Student: The target is prostaglandin E synthase 2 from asterids, possibly just one domain: MAMYFVSTKLKKKHNITDERAALYEAAETWVDALKGREFLGGAKPNLADLAVYGVLRPIRYLKSGRDMVERTRIGDWYADADA
The starting design is a 74-residue minibinder: MSALLKALAAKAHSKRTKPLVEFGAILSKILDKQIENVKKKGSSSKAKEIIAGINIAKKILELAIKLPVIEKEN

Modelled complex:
């Protein structure tokens, strides 16, 4: 009984860790896609830039979004885009 | 509609968790519509790059919403 309870708790913690890593990987994938440009559209944002920005704005109210912005390069991109 | 977001909505019954998942589903649907609009204009390399970027936005949205649901459900 106690061993099954502990195993279940560990599986939940591992799943959260895996999904957090996937979130950060997706954020880094966006920055990699820029290939050094300010925007995916080059000097001017395109629809993809607007989509990413539009997603980041509301999820910043979530701990997951705040952590993503703090722990990945997408935070630097978002700070520049917001300016 | 994302199958992941629908599955999460079926599991979410917290007052905070359910509106979050429903908001995410609405935004994901908007992004899907934008992808279809870009596809209607052709399949240029520029259009493909835009679609790939919007798909990244969708993935970020889905994962950012999934984490609070997992934490609240357990």
């Amino acid at each position: 009984m106690a061993m099954y309870f502990v195993s279940t708790k560990l599986k939940k913690k591992h799943n959260i860790t895996d999904e957090r890593a996937a979130l950060y990987e997706a954020a880094e994938t966006w920055v990699d896609a820029l290939k050094g440009r300010e925007f995916l559209g080059g000097a001017k944002p395109n629809l993809a830039d607007l989509a990413v920005y539009g997603v980041l704005r509301p999820i910043r109210y979530l701990k997951s979004g705040r952590d993503m912005v703090e722990r990945t390069r997408i935070g630097d991109w978002y700070a520049d885009a917001d300016a | 509609m994302s199958a992941l977001l629908k599955a999460l909505a079926a599991k979410a019954h917290s007052k905070r968790t359910k509106p979050l998942v429903e908001f995410g589903a609405i935004l994901s649907k908007i992004l899907d519509k934008q992808i279809e609009n870009v596809k209607k204009k052709g399949s240029s390399s520029k259009a493909k790059e835009i679609i790939a970027g919007i798909n990244i936005a969708k993935k970020i949205l889905e994962l950012a919403i999934k984490l609070p649901v997992i934490e609240k459900e357990n």
Where do they meet?

Tutor: On a largely helical site. The binder's third helix lies along target L23, A26, W30, A51, V52, V55 and I59, with salt bridges to target R37 and E19 at either end. Its second helix adds hydrophobic contacts alongside. All structures and outcomes here come from computation, not from measurement.

Student: How does the variant with I56V, K59M, L63I and A64F fare against the start?

Tutor: It is predicted to fare worse. In helix 3, V56 loses target T29, M59 keeps target A26, and I63 adds target E19. F64 still meets target I59 but loses alanine's backbone hydrogen bond to target S64. The ring may be too bulky, though no replacement is isolated.

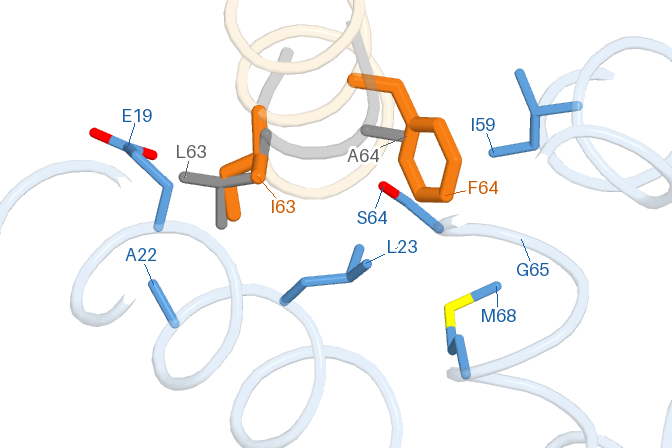
A64F and L63I near target L23, I59 and S64, with old side chains gray, new ones orange and target residues blue. Here and below, any dashes link polar atoms that lie close in one sampled model; some don't hold up in repeat predictions, and the text doesn't count them.

Student: Tell me whether I65D leaves binding better or worse.

Tutor: Worse, by prediction. I65 in helix 3 has no steady target contact, and aspartate only grazes target L62. A charge beside that leucine may be unfavorable, and aspartate suits helices poorly.

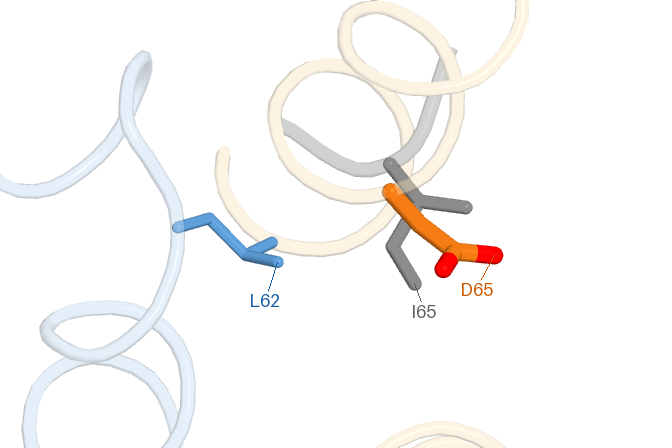
I65D beside target L62.

Student: Would L67I make a stronger or a weaker candidate?

Tutor: Stronger, as modelled, so it becomes the current lead. Late in helix 3, the side chain trades target I16 for L23 while keeping target E19, R20 and S64. Branching nearer the backbone may fit this spot better.

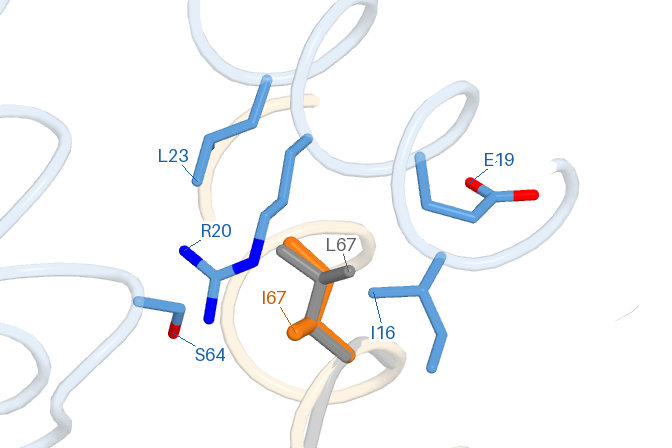
L67I among target I16, E19, R20, L23 and S64.

Student: Summarise the consequence of adding L20M, K59M, A64W and K66Y.

Tutor: Greatly reduced predicted binding. M20 in helix 2 loses target L62, M59 adds target M3 and V6, and Y66 gives up the salt bridge to target E19. W64 reaches target L62 but, like phenylalanine, loses the backbone hydrogen bond, again suggesting crowding.

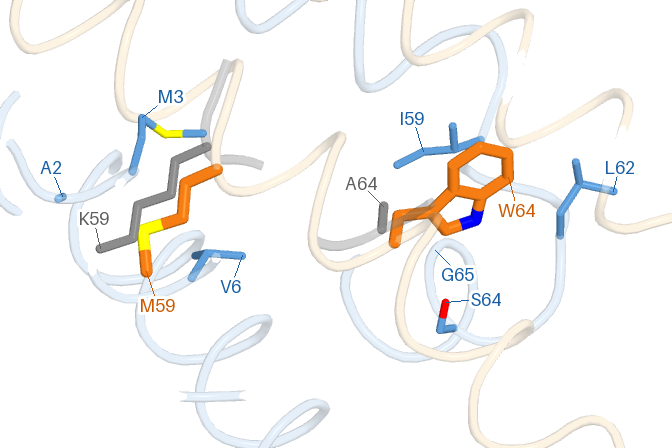
A64W and K59M near target M3, V6, I59 and S64.

Student: How does K66Y alone compare with the current lead?

Tutor: About equally, in the prediction, so K66 stays. Tyrosine rests against target E19 without pairing charges. That salt bridge looks dispensable, and its loss alone hardly explains the previous variant.

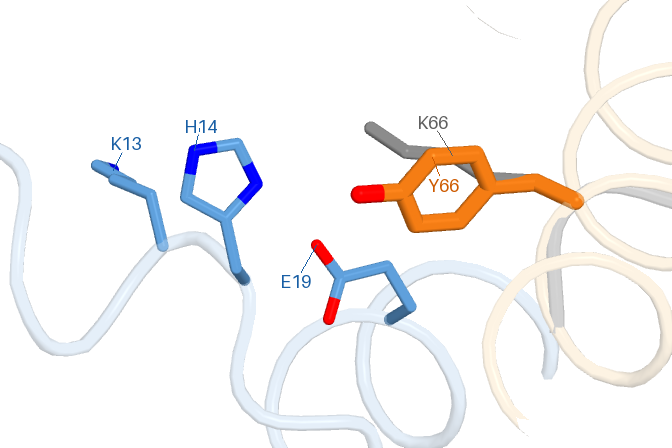
K66Y near target K13, H14 and E19.

Student: Does V21I leave binding better or worse?

Tutor: Neither; computed binding looks about equal, and V21 stays. Neither side chain holds a target contact from this helix 2 position.

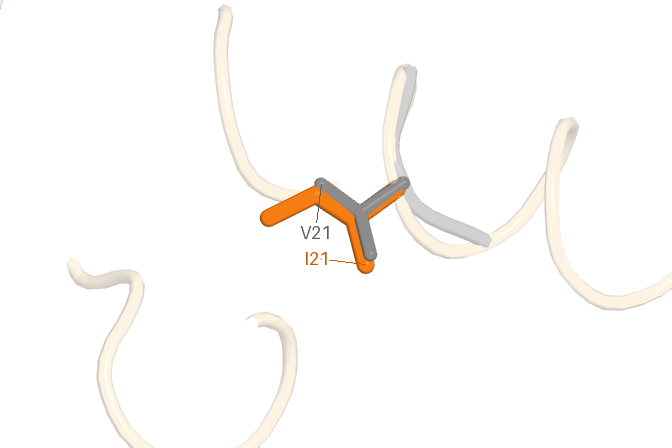
V21I, with no target residue close enough to draw.

Student: Would E49Q, A57Q, A64G and K66R give a stronger or weaker candidate?

Tutor: Far weaker, the prediction suggests. No reliable pose emerges, so the new contacts are unknown. Possibly glutamine fits badly where A57 meets target A51 and V52, Q49 weakens the attraction to target R37, and glycine loosens helix 3.

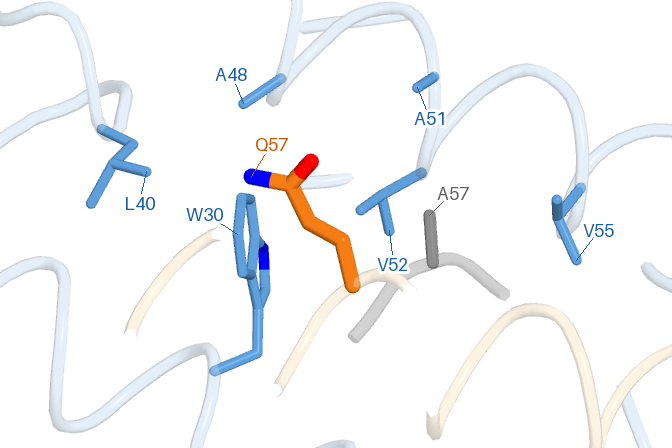
A57Q among target W30, A51, V52 and V55.

Student: Sum up the effect of A57V, A64S, I67A and P68K.

Tutor: Reduced binding is expected. V57 adds target W30 and V55, the new serine keeps the backbone hydrogen bond, and K68 reaches target L62. However, A67 only brushes the target, and binder L27 and L31 lose target V55 and A51. Those losses may outweigh the gains.

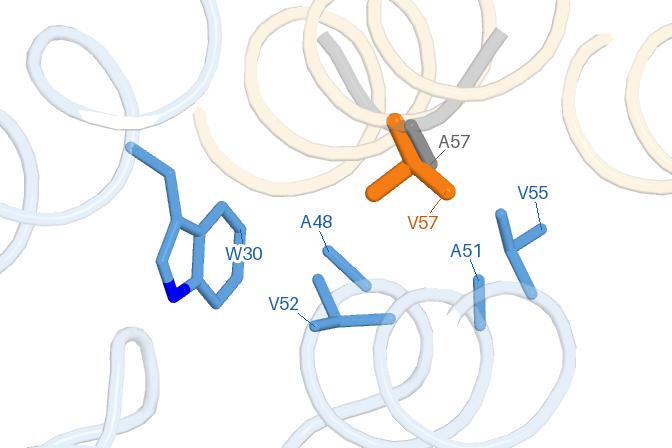
A57V among target W30, A51, V52 and V55.

Student: How does P68L fare?

Tutor: Worse, as modelled. Proline hardly reaches target S64, whereas leucine settles on target P58 and I59. Meanwhile binder L20 and F23 lose target L62 and P58, so leucine may compete with helix 2 for that patch.

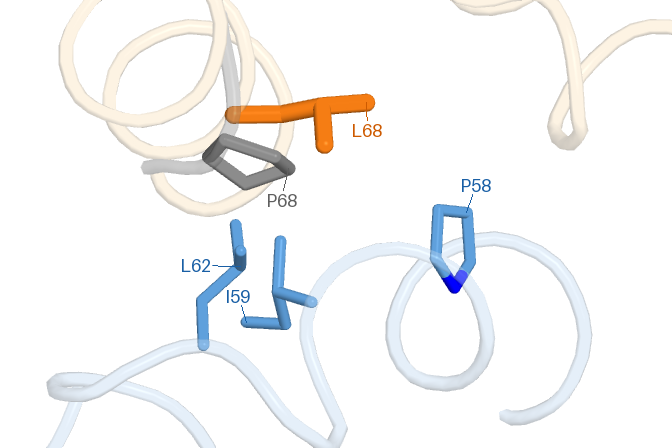
P68L near target P58, I59 and L62, with the old binder laid onto the new pose.

Student: Is binding better or worse with I56E, A57V, L61M and N74F?

Tutor: Far worse, by prediction, with no trustworthy pose to interpret. In the current lead, I56 covers target T29 and W30, so a charge there is a plausible liability. The other replacements, including the one at the binder's tail, may contribute.

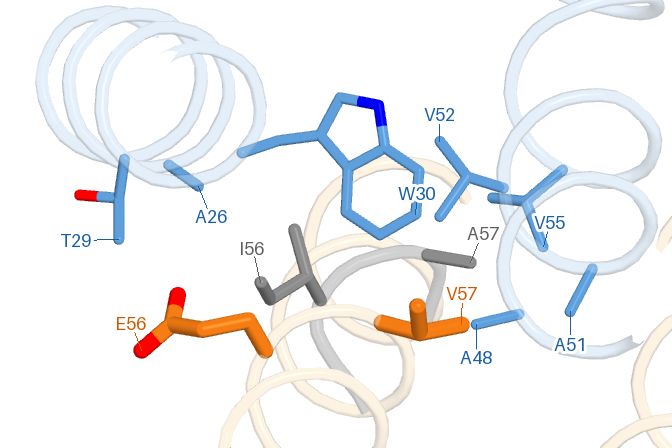
A57V and I56E near target T29, W30 and V52.

Student: Would L4V, K6A, K29S and S45P make it stronger or weaker?

Tutor: Weaker, the model suggests. These positions, spread over all three helices, have no steady target contact before or after, so contacts don't explain it. Effects on the binder's fold are possible.

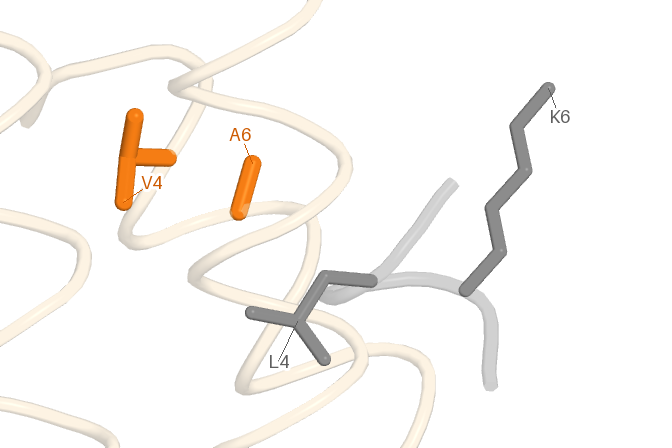
K6A and L4V, with the old binder laid onto the new pose and no target residue nearby.

Student: Summarise what L61Q does to binding.

Tutor: It reduces predicted binding. Both residues reach target V55 from the middle of helix 3, but a polar amide is probably a poorer partner for valine.

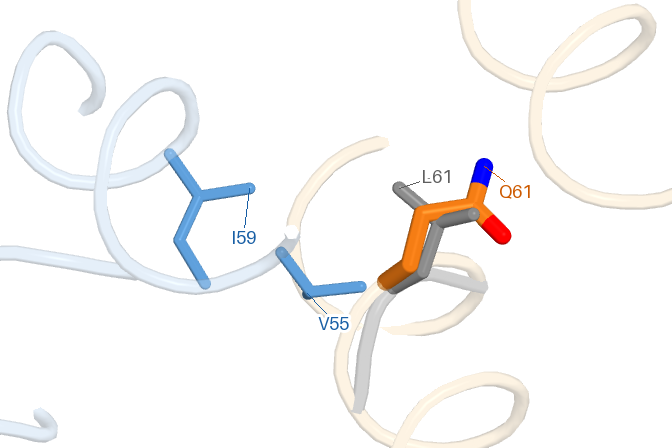
L61Q beside target V55 and I59.

Student: And how does L61F fare against the current lead?

Tutor: It is also computed to fare worse. The ring keeps target V55 and adds target I59, but binder L31 loses target A51. Size and shape seem to matter here as well as hydrophobicity.

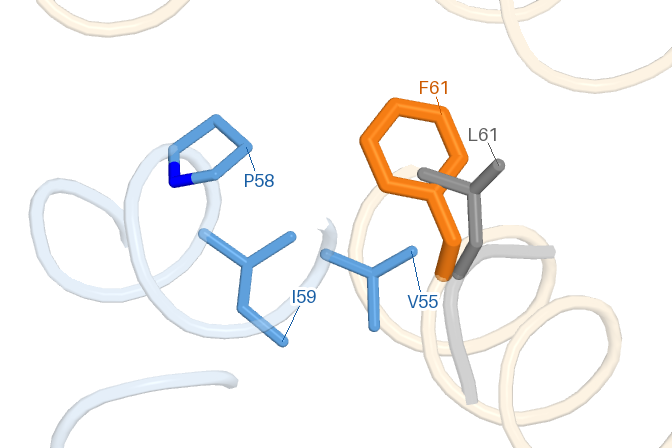
L61F near target V55, P58 and I59.

Student: Tell me whether S28Y, A47N, K66Y and P68Q leave binding better or worse.

Tutor: Better, by prediction, and all four join I67 in the current lead. Where proline only skims the target, Q68 lies against target L62 and hydrogen-bonds to the backbone of target K63. Y66 touches target E19 without the salt bridge, while positions 28 and 47 still lack steady contacts. Since K66Y alone looks neutral, Q68 is the likeliest contributor, but no variant isolates it.

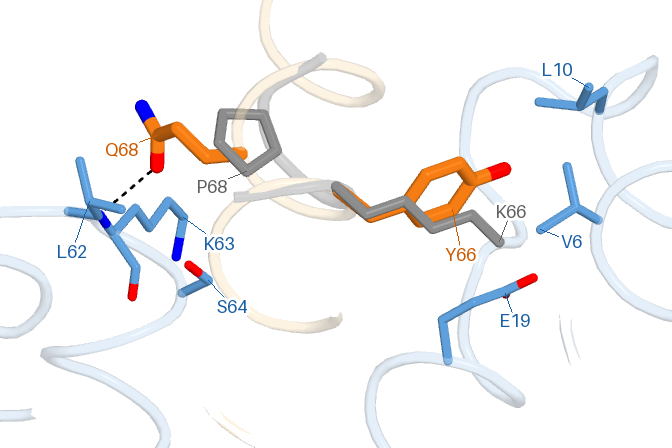
K66Y and P68Q near target E19, L62 and K63.

Student: Would L20K, L27V, A57L and E71R give a stronger or weaker candidate?

Tutor: Far weaker, as modelled. K20 retains only a glancing contact with target L62, V27 keeps target V55, and R71 switches the salt bridge from target R20 to E19. L57 adds target W30 and V55, yet binder L31 and I54 both lose target A51, suggesting that leucine props the surfaces apart.

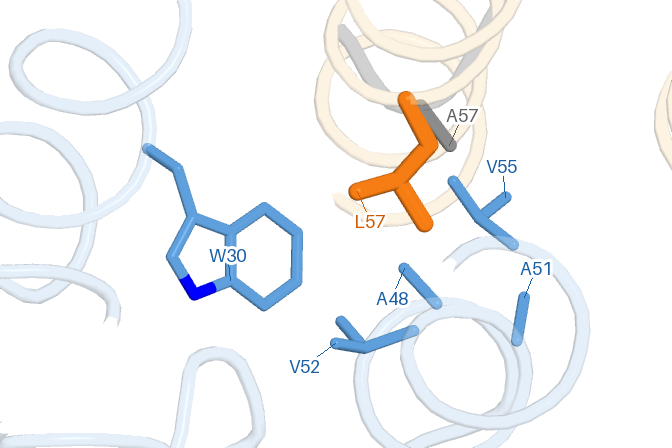
A57L among target W30, A51, V52 and V55.

Student: What is the consequence of L20F, L27Q, E49D and Q68L?

Tutor: Reduced binding is predicted. F20 moves from target L62 to P58, and Q27 from target V55 to A51. The shorter D49 loses the salt bridge to target R37. L68 gives up the hydrogen bond and again lands on target P58 and I59. Any of these could contribute.

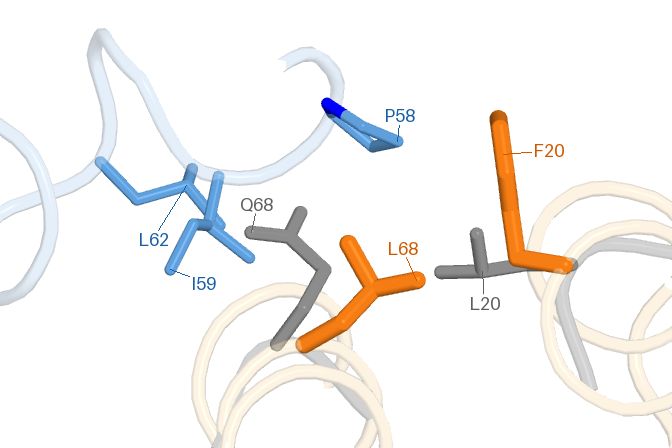
Q68L and L20F near target P58, I59 and L62, with the old binder laid onto the new pose.

Student: How does I30T fare?

Tutor: About equally, in the model, so I30 stays. This helix 2 position makes no lasting target contact with either residue, which may explain its tolerance.

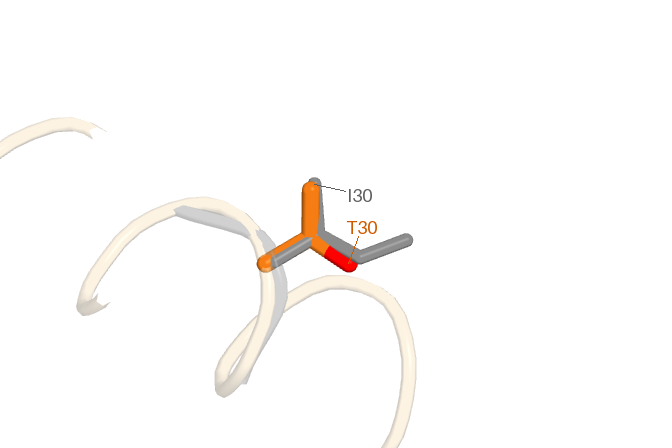
I30T, with no target residue close enough to draw.

Student: Which design is best overall?

Tutor: The one carrying S28Y, A47N, K66Y, L67I and P68Q, predicted to bind far better than the start: MSALLKALAAKAHSKRTKPLVEFGAILYKILDKQIENVKKKGSSSKNKEIIAGINIAKKILELAIYIQVIEKEN

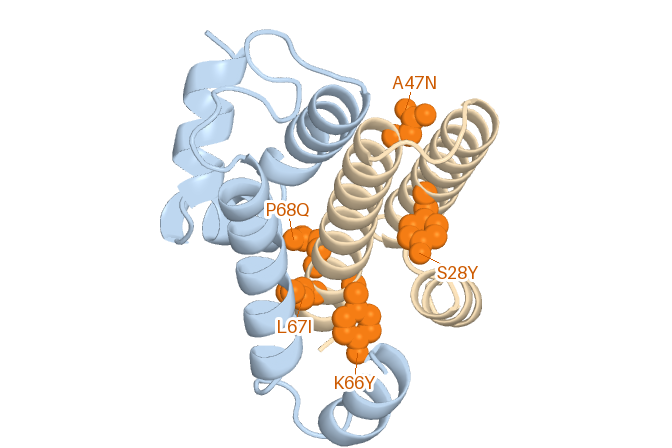
The whole final complex, target pale blue and binder pale orange, with side chains that differ from the start as orange spheres.

Student: What does this target want from a binder?

Tutor: The predictions favor a closely fitted hydrophobic face on helix 3. Binder I54, I56, I60 and L63 line the site, with leucine at 61 against target V55 and isoleucine at 67 against target L23. Binder L20, F23, L27 and L31 support it from helix 2.

At the edges they favor polar partners: binder E49 for target R37, E71 for target R20, and Q68 for the backbone of target K63. Binder position 66 accepts lysine or tyrosine.

They also favor keeping alanine at binder 57 and 64, although that evidence comes only from combined replacements. They argue against glutamine or phenylalanine at 61, aspartate at 65 and leucine at 68, and more generally against bulk that gains local contacts while costing helix 2 its own.